The surface this minibinder covers on its target, a DsrE family protein from Xanthomonadales, consists of a helix bearing hydrophobic and charged side chains, a short loop and the exposed edge of a neighboring strand. The binder lays its first helix across this patch and pairs a short strand with that edge.

Target sequence: MIMRVSVMVLGAPAESSASRLALAVLEAAWAAGAELDTVFLYHKGTYAALNRARQNDEWRRWSQLASAAGLRCVVCRTAWLSQMGAAATEIVPPFRLGGLADWLGACERSDRVLRFGSLS

Starting binder: MKKKKEKKELEKVAYSIAALVMLEDFDKKEVKKYKKKILKKVKDKKKFIRFFKAIKKTYEKNDGISKKEVFELAKKEGITKKEFKKIYKVLKQ

The two are predicted to dock like this:
Amino acid sequence: MIMRVSVMVLGAPAESSASRLALAVLEAAWAAGAELDTVFLYHKGTYAALNRARQNDEWRRWSQLASAAGLRCVVCRTAWLSQMGAAATEIVPPFRLGGLADWLGACERSDRVLRFGSLS
Amino acid sequence: MKKKKEKKELEKVAYSIAALVMLEDFDKKEVKKYKKKILKKVKDKKKFIRFFKAIKKTYEKNDGISKKEVFELAKKEGITKKEFKKIYKVLKQ
Repeated sequence: MIMRVSVMVLGAPAESSASRLALAVLEAAWAAGAELDTVFLYHKGTYAALNRARQNDEWRRWSQLASAAGLRCVVCRTAWLSQMGAAATEIVPPFRLGGLADWLGACERSDRVLRFGSLS
Repeated sequence: MKKKKEKKELEKVAYSIAALVMLEDFDKKEVKKYKKKILKKVKDKKKFIRFFKAIKKTYEKNDGISKKEVFELAKKEGITKKEFKKIYKVLKQ
């Protein structure tokens, strides 16, 4: 039985461990034979898509999961506009804008979803 | 048997409903629209409201939730196969 997992990331890389923990869990799950479906950047988690030069090498790790494991990397459009007010051109691959439909699809395809971070 | 396939379909529908609850805090307008559509299709709105609340509590408390857990919460609240089929049509419009 192959487990398929999606994650939601709520905290900014510079302000919390949410994205770092999400990466570690996804990398471990994939190494253990799980399928990875979607990382959904929500609230301040959208900051992970803004700056590819961030410390901790997280951008490279997201990119590797996208290419090697097929992870869908989605930034919530509503959250992006609320947090950044910035144009979509500042979003760094592999991340792309998405919304409710992307999250509904992620949940429909997944067996479990995990939340990293909080709304505070 | 066909019963096993039907159960898996119902679990997918239940988890799609849970996905709406997981996004409530940021996509309030879109989520509220779908929740209203669901509540219009059911006679016992109170059990669905309890179901939505149970999903939110579990998701936030445990930092996640599984498809199996969502389906068990639905059964606990008495949501029937017929009610899920009605909601599925709403979500697929």

All structures and binding outcomes here are computed, and none is measured. Each round makes substitutions in the template, the best design so far, and is judged against it.

Round 1 puts glutamate in place of Lys12, in the binder's first helix, and the design ranks worse. The lysine rests against target Glu108, whereas the glutamate brings two negative charges close together. Repulsion is the likely cost, and the template stays as it is.

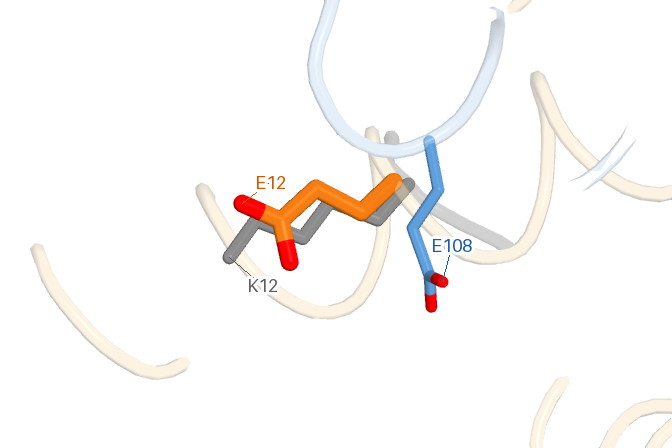
Glutamate in place of Lys12 beside target Glu108, with the old side chain gray, the new one orange and the target blue. Dashes in these pictures mark polar contacts in a single prediction; the description keeps to bonds found in a majority of the models.

Round 2 combines arginine in place of Ser16, in the first helix, with glutamine in place of Asp27, in the following loop. The pair is predicted to boost binding and becomes the template. Where serine only grazes target Leu104 and Glu108, the long, positive arginine packs on the former and forms a salt bridge with the latter. Position 27 trades a hydrogen bond to target Thr78 for packing on target Tyr42. Either substitution could account for the gain.

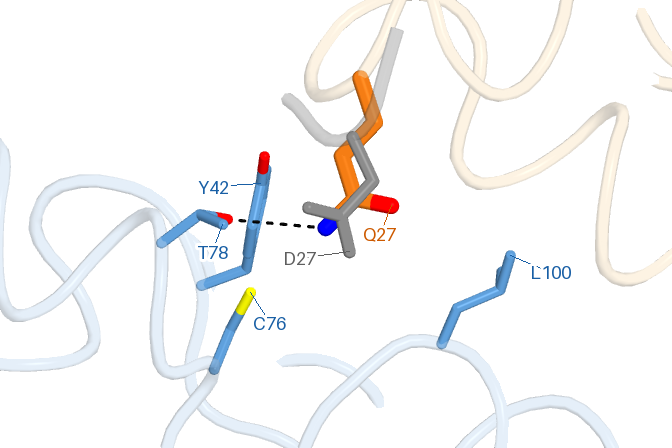
Glutamine in place of Asp27, with target Tyr42, Cys76, Thr78 and Leu100.

With leucine in place of Phe26, round 3 ranks better and supplies the next template. At this end of the first helix, both side chains touch target Met8, Leu10, Tyr42 and Leu119, and the substitution actually loses a backbone hydrogen bond to Tyr42. Leucine may fit this hydrophobic patch more comfortably, but the contacts do not explain the gain.

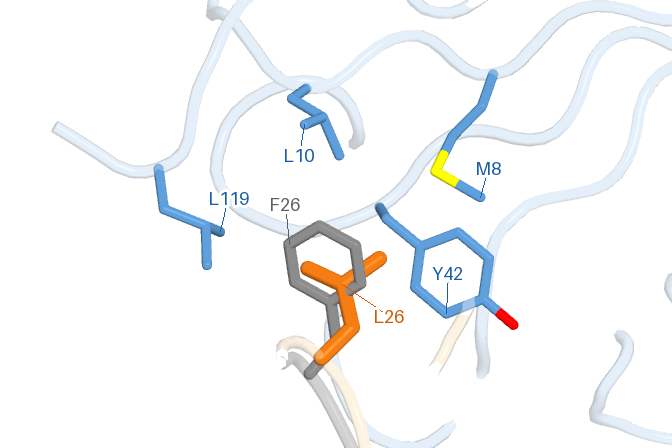
Leucine in place of Phe26, among target Met8, Leu10, Tyr42 and Leu119.

Round 4 tries glutamine in place of Asp63 and histidine in place of Tyr88, leaves the ranking about level, and is not kept. In the loop before the binder's strand, position 63 retains its backbone pairing with target Arg115, while its salt bridge to that residue becomes a hydrogen bond. Position 88, in the fifth helix, loses only a glancing contact with target Glu108. The salt bridge appears dispensable here.

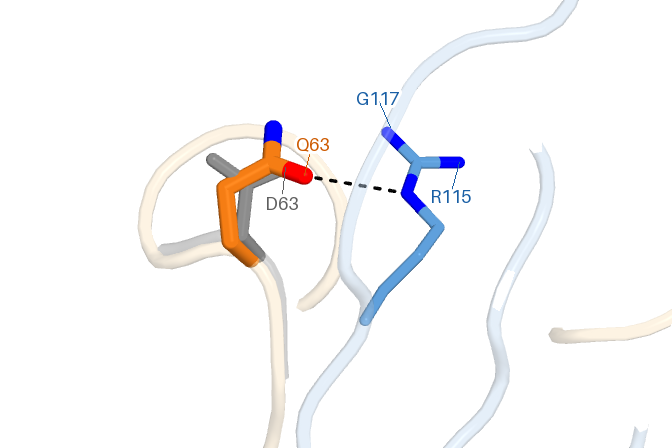
Glutamine in place of Asp63, with target Arg115 and Gly117.

Leucine in place of both Ala19 and Gly64 makes round 5 rank far worse, and no reliable binding pose emerges. In the template, Ala19 of the first helix sits against target Leu104 and Cys107, while Gly64 of the strand skims target Val113, Leu114 and Arg115. Added bulk could crowd either site. The template keeps both small residues.

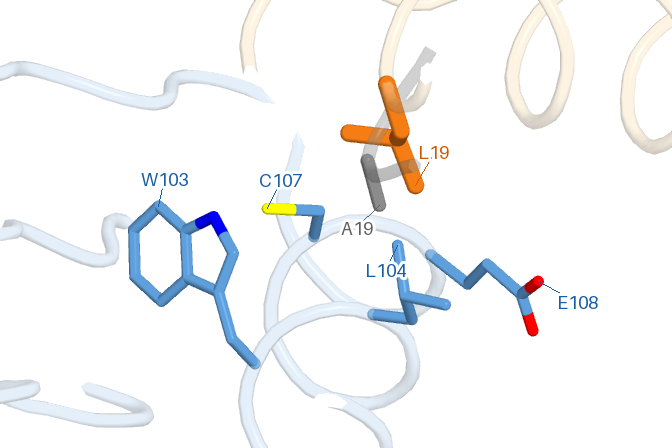
Leucine in place of Ala19, with target Trp103, Leu104, Cys107 and Glu108.

Round 6 tests isoleucine in place of Gly64 alone, which is predicted to diminish binding sharply. The new side chain packs on target Leu114, but binder Ile65 loses its backbone hydrogen bond with target Val113, and binder Ser66 leaves target Arg112. Glycine probably allows the close approach that strand pairing needs, so it stays.

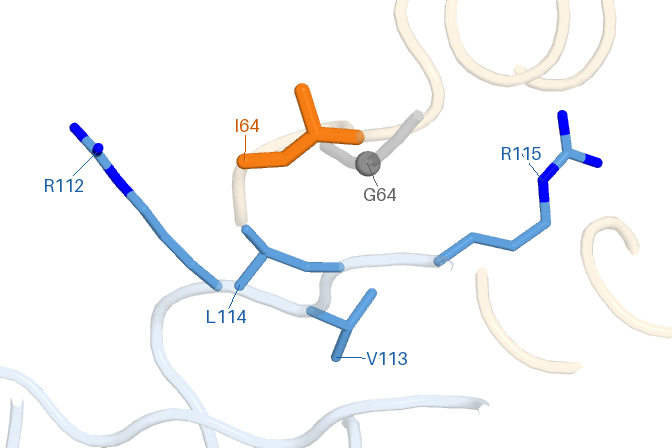
Isoleucine in place of Gly64, beside target Arg112, Val113, Leu114 and Arg115.

In round 7, threonine in place of Ala19 and arginine in place of Glu30 together rank far worse and are discarded. The branched threonine keeps contact with target Cys107 but loses Leu104 and the backbone hydrogen bond to Trp103, again suggesting limited room. In the second helix, arginine only brushes target Leu100, on which the glutamate packs. This round cannot separate the two effects.

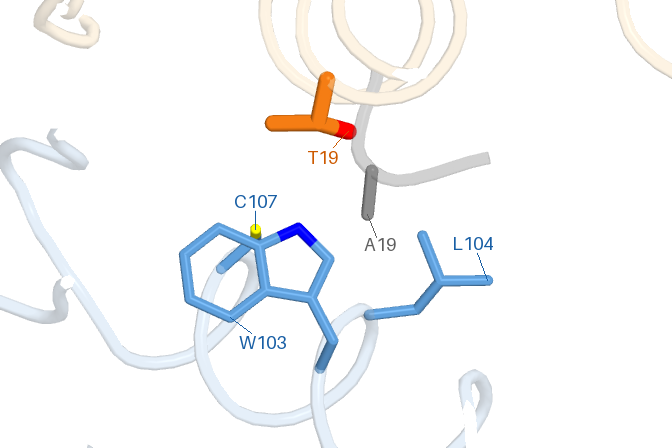
Threonine in place of Ala19, with target Trp103, Leu104 and Cys107.

Asparagine in place of Glu30, the sole substitution of round 8, brings a large predicted drop in binding. It hardly reaches target Leu100, although binder Leu23 gains contact there. Glutamate may have the right shape to lay its carbon chain against that leucine, and it remains in the template.

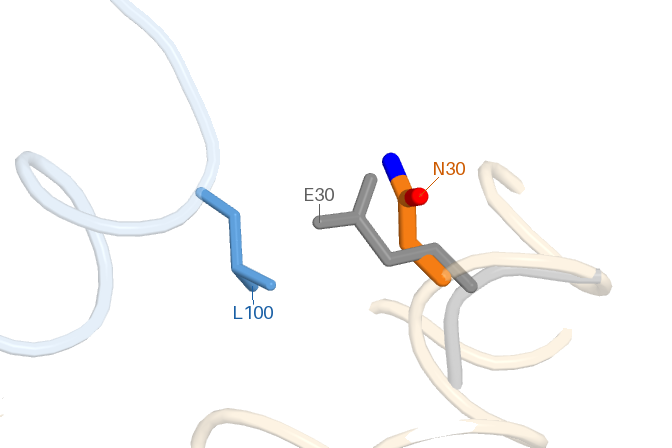
Asparagine in place of Glu30, near target Leu100.

Round 9 introduces phenylalanine in place of Ser66 and asparagine in place of Leu91, and ranks far worse. The strand's new aromatic ring adds target Met3 to the existing Arg112 contact, but the pose shifts, and binder Tyr15 loses target Cys107 and Val113. Position 91, in the fifth helix, has no lasting target contact either way. The ring may displace the binder, or the polar asparagine may unsettle its fold. Neither is kept.

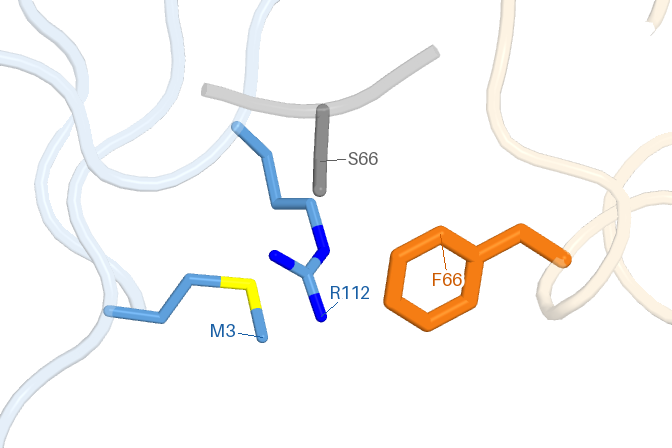
Phenylalanine in place of Ser66, with target Met3 and Arg112 and the old binder overlaid on the new pose.

For round 10, histidine in place of Tyr15 is predicted to diminish binding greatly. From the first helix, tyrosine spans target Cys107 and Ser110 through Val113, hydrogen bonding to the Val113 backbone. The shorter histidine bonds to the backbones of Cys107 and Ser110 but loses Val113 entirely. Tyrosine's broad ring and distant hydroxyl seem to be what this site needs, and the template retains it.

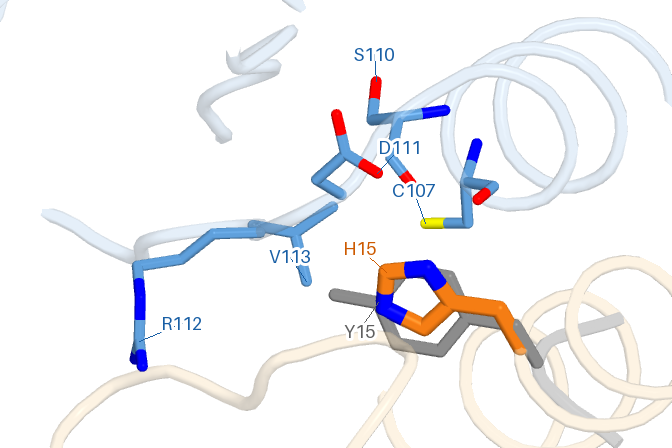
Histidine in place of Tyr15, with target Cys107, Ser110, Asp111, Arg112 and Val113.

Round 11 pairs leucine in place of Tyr59 with asparagine in place of Asp63; the result ranks far worse and is set aside. Tyr59, in the third helix, packs on target Arg115, a contact leucine does not sustain. Asn63 keeps the backbone pairing with Arg115 but not the salt bridge. Since glutamine is tolerated at 63, the lost aromatic ring is the likelier cause, though it is not tested alone.

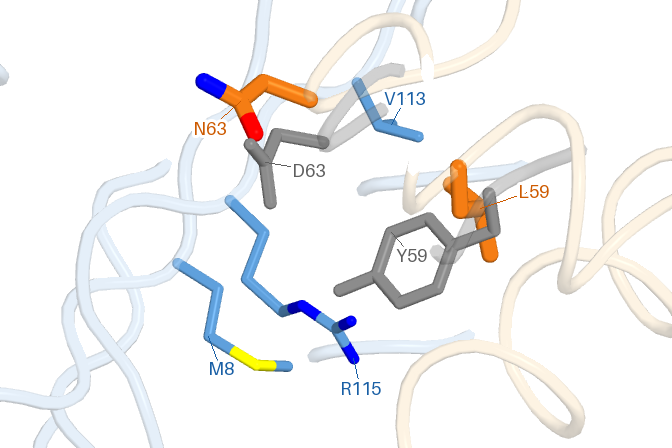
Leucine in place of Tyr59 and asparagine in place of Asp63, with target Met8, Val113 and Arg115.

Glutamine in place of Tyr15 joins asparagine in place of Asp63 in round 12, which also ranks far worse. Gln15 touches target Cys107 and bonds to the Ser110 backbone but, like histidine, misses Val113. Asn63 again gives up the salt bridge to target Arg115. Losing the tyrosine could be explanation enough, and the template is unchanged.

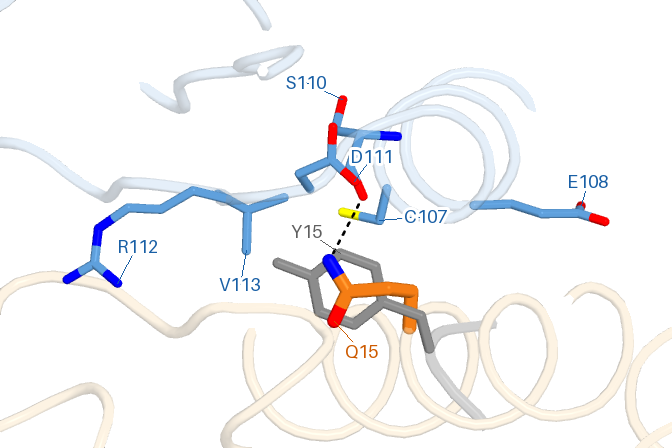
Glutamine in place of Tyr15, with target Cys107, Glu108 and Ser110 through Val113.

Round 13 puts phenylalanine in place of Leu91, with essentially no change in predicted binding. Neither residue makes steady contact with the target, and exchanging one hydrophobic side chain for another plausibly preserves the fold. Leucine stays.

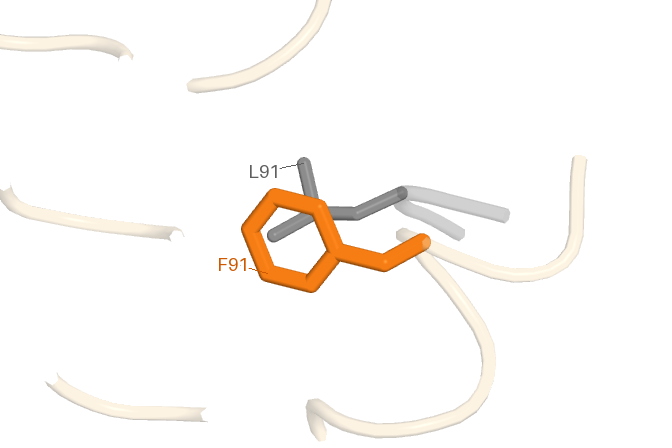
Phenylalanine in place of Leu91, with no target residue close enough to be drawn.

With arginine in place of Tyr15 and alanine in place of Leu26, round 14 ranks far worse and is dropped. The pose is too uncertain to assign new contacts. The substitutions remove the ring that reaches target Val113 and most of the side chain covering target Met8, Leu10, Tyr42 and Leu119, so either could be responsible.

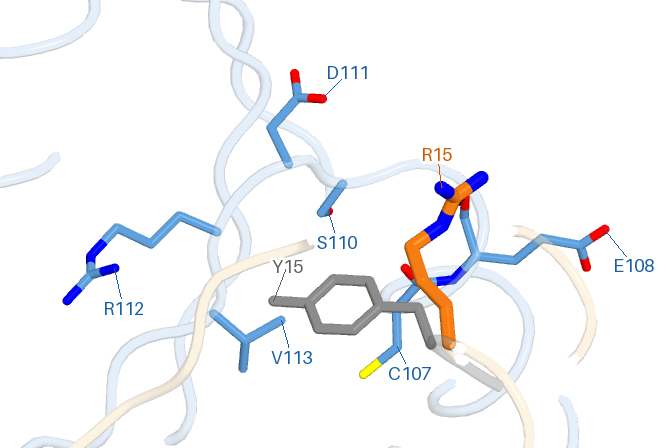
Arginine in place of Tyr15, with target Cys107, Glu108 and Ser110 through Val113.

Round 15, valine in place of Glu30, is predicted to diminish binding substantially. Like arginine and asparagine, valine scarcely touches target Leu100, and binder Leu26 also loses target Leu10. Being hydrophobic apparently does not replace glutamate's fit, though so small a contact change only partly explains the drop. Glutamate is retained.

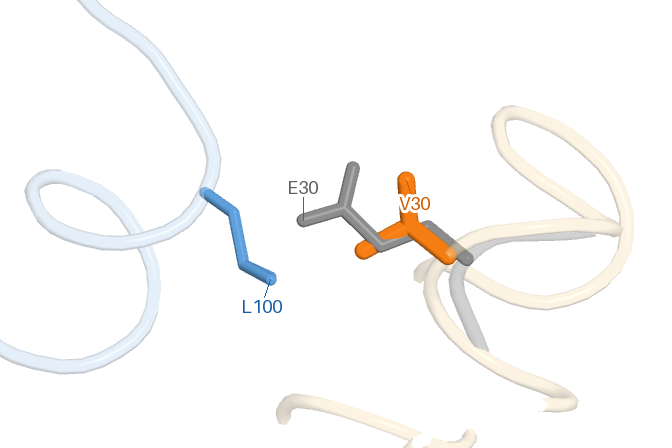
Valine in place of Glu30, near target Leu100.

Valine in place of Ile65 ranks about the same in round 16 and is not adopted. Both residues suit a strand, and both make the backbone hydrogen bond with target Val113. Because that bond uses no side-chain atoms, trimming a carbon probably matters little.

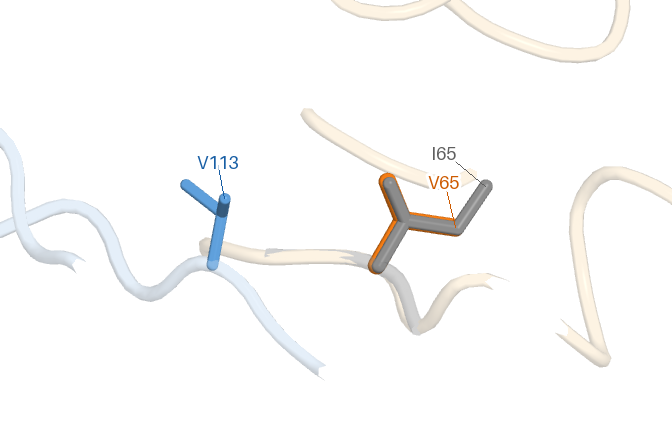
Valine in place of Ile65, beside target Val113.

Round 17 puts glycine in place of Ala19, ranks better and becomes the template. Glycine gives up packing on target Leu104 and Cys107 but keeps the backbone hydrogen bond to Trp103. Meanwhile, binder Met22 gains contact with target Cys107, and binder Leu23 with target Leu100. Removing the methyl group may let the helices settle closer, consistent with the poor rankings of designs carrying leucine or threonine here.

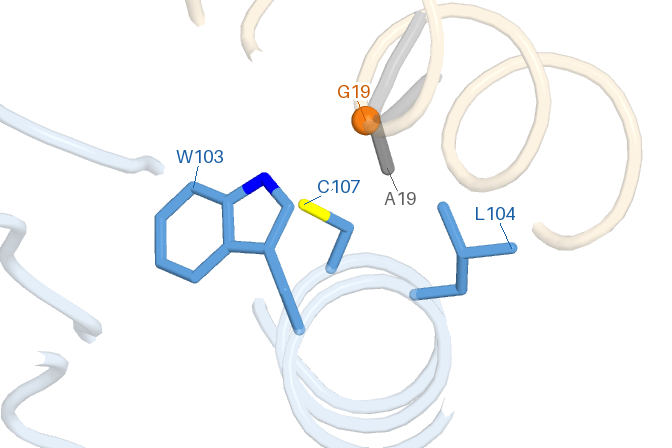
Glycine in place of Ala19, with target Trp103, Leu104 and Cys107.

This design is the best overall, carrying Arg16, Gly19, Leu26 and Gln27. It ranks far better than the starting binder, and its interface is predicted with confidence.

Final binder: MKKKKEKKELEKVAYRIAGLVMLEDLQKKEVKKYKKKILKKVKDKKKFIRFFKAIKKTYEKNDGISKKEVFELAKKEGITKKEFKKIYKVLKQ

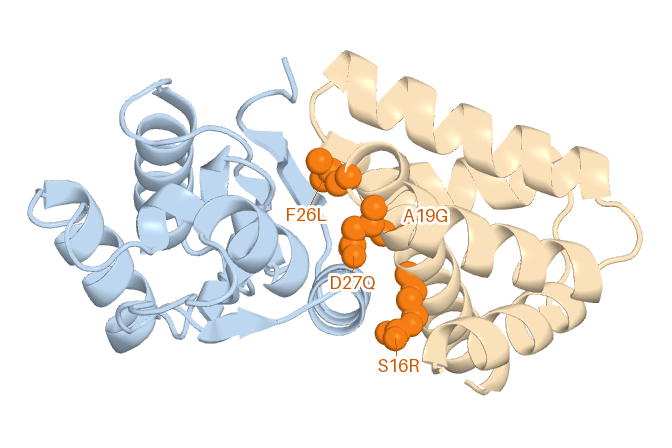
The final complex, with the target pale blue, the binder pale orange and side chains that differ from the start as orange spheres.

Against this target, the predictions favor a binder helix with tyrosine at 15 reaching target Val113, glycine at 19 facing target Trp103, and leucine at 26 on the patch around target Tyr42. Between them, binder Leu20, Met22 and Leu23, never varied, cover target Leu100, Trp103 and Cys107. Positive side chains at binder positions 12 and 16 suit target Glu108, although Arg16 is supported only together with Gln27. Glutamate is preferred at 30, against target Leu100, and tyrosine probably at 59, against target Arg115. The strand needs intact backbone pairing at 63 and 65, with glycine between them.

The predictions argue against a negative charge at binder position 12, replacing Tyr15 or Glu30, and bulk at 64, and less certainly against bulk at 19 or 66. New contacts appear to count for little when they cost the close fit of the helix and strand.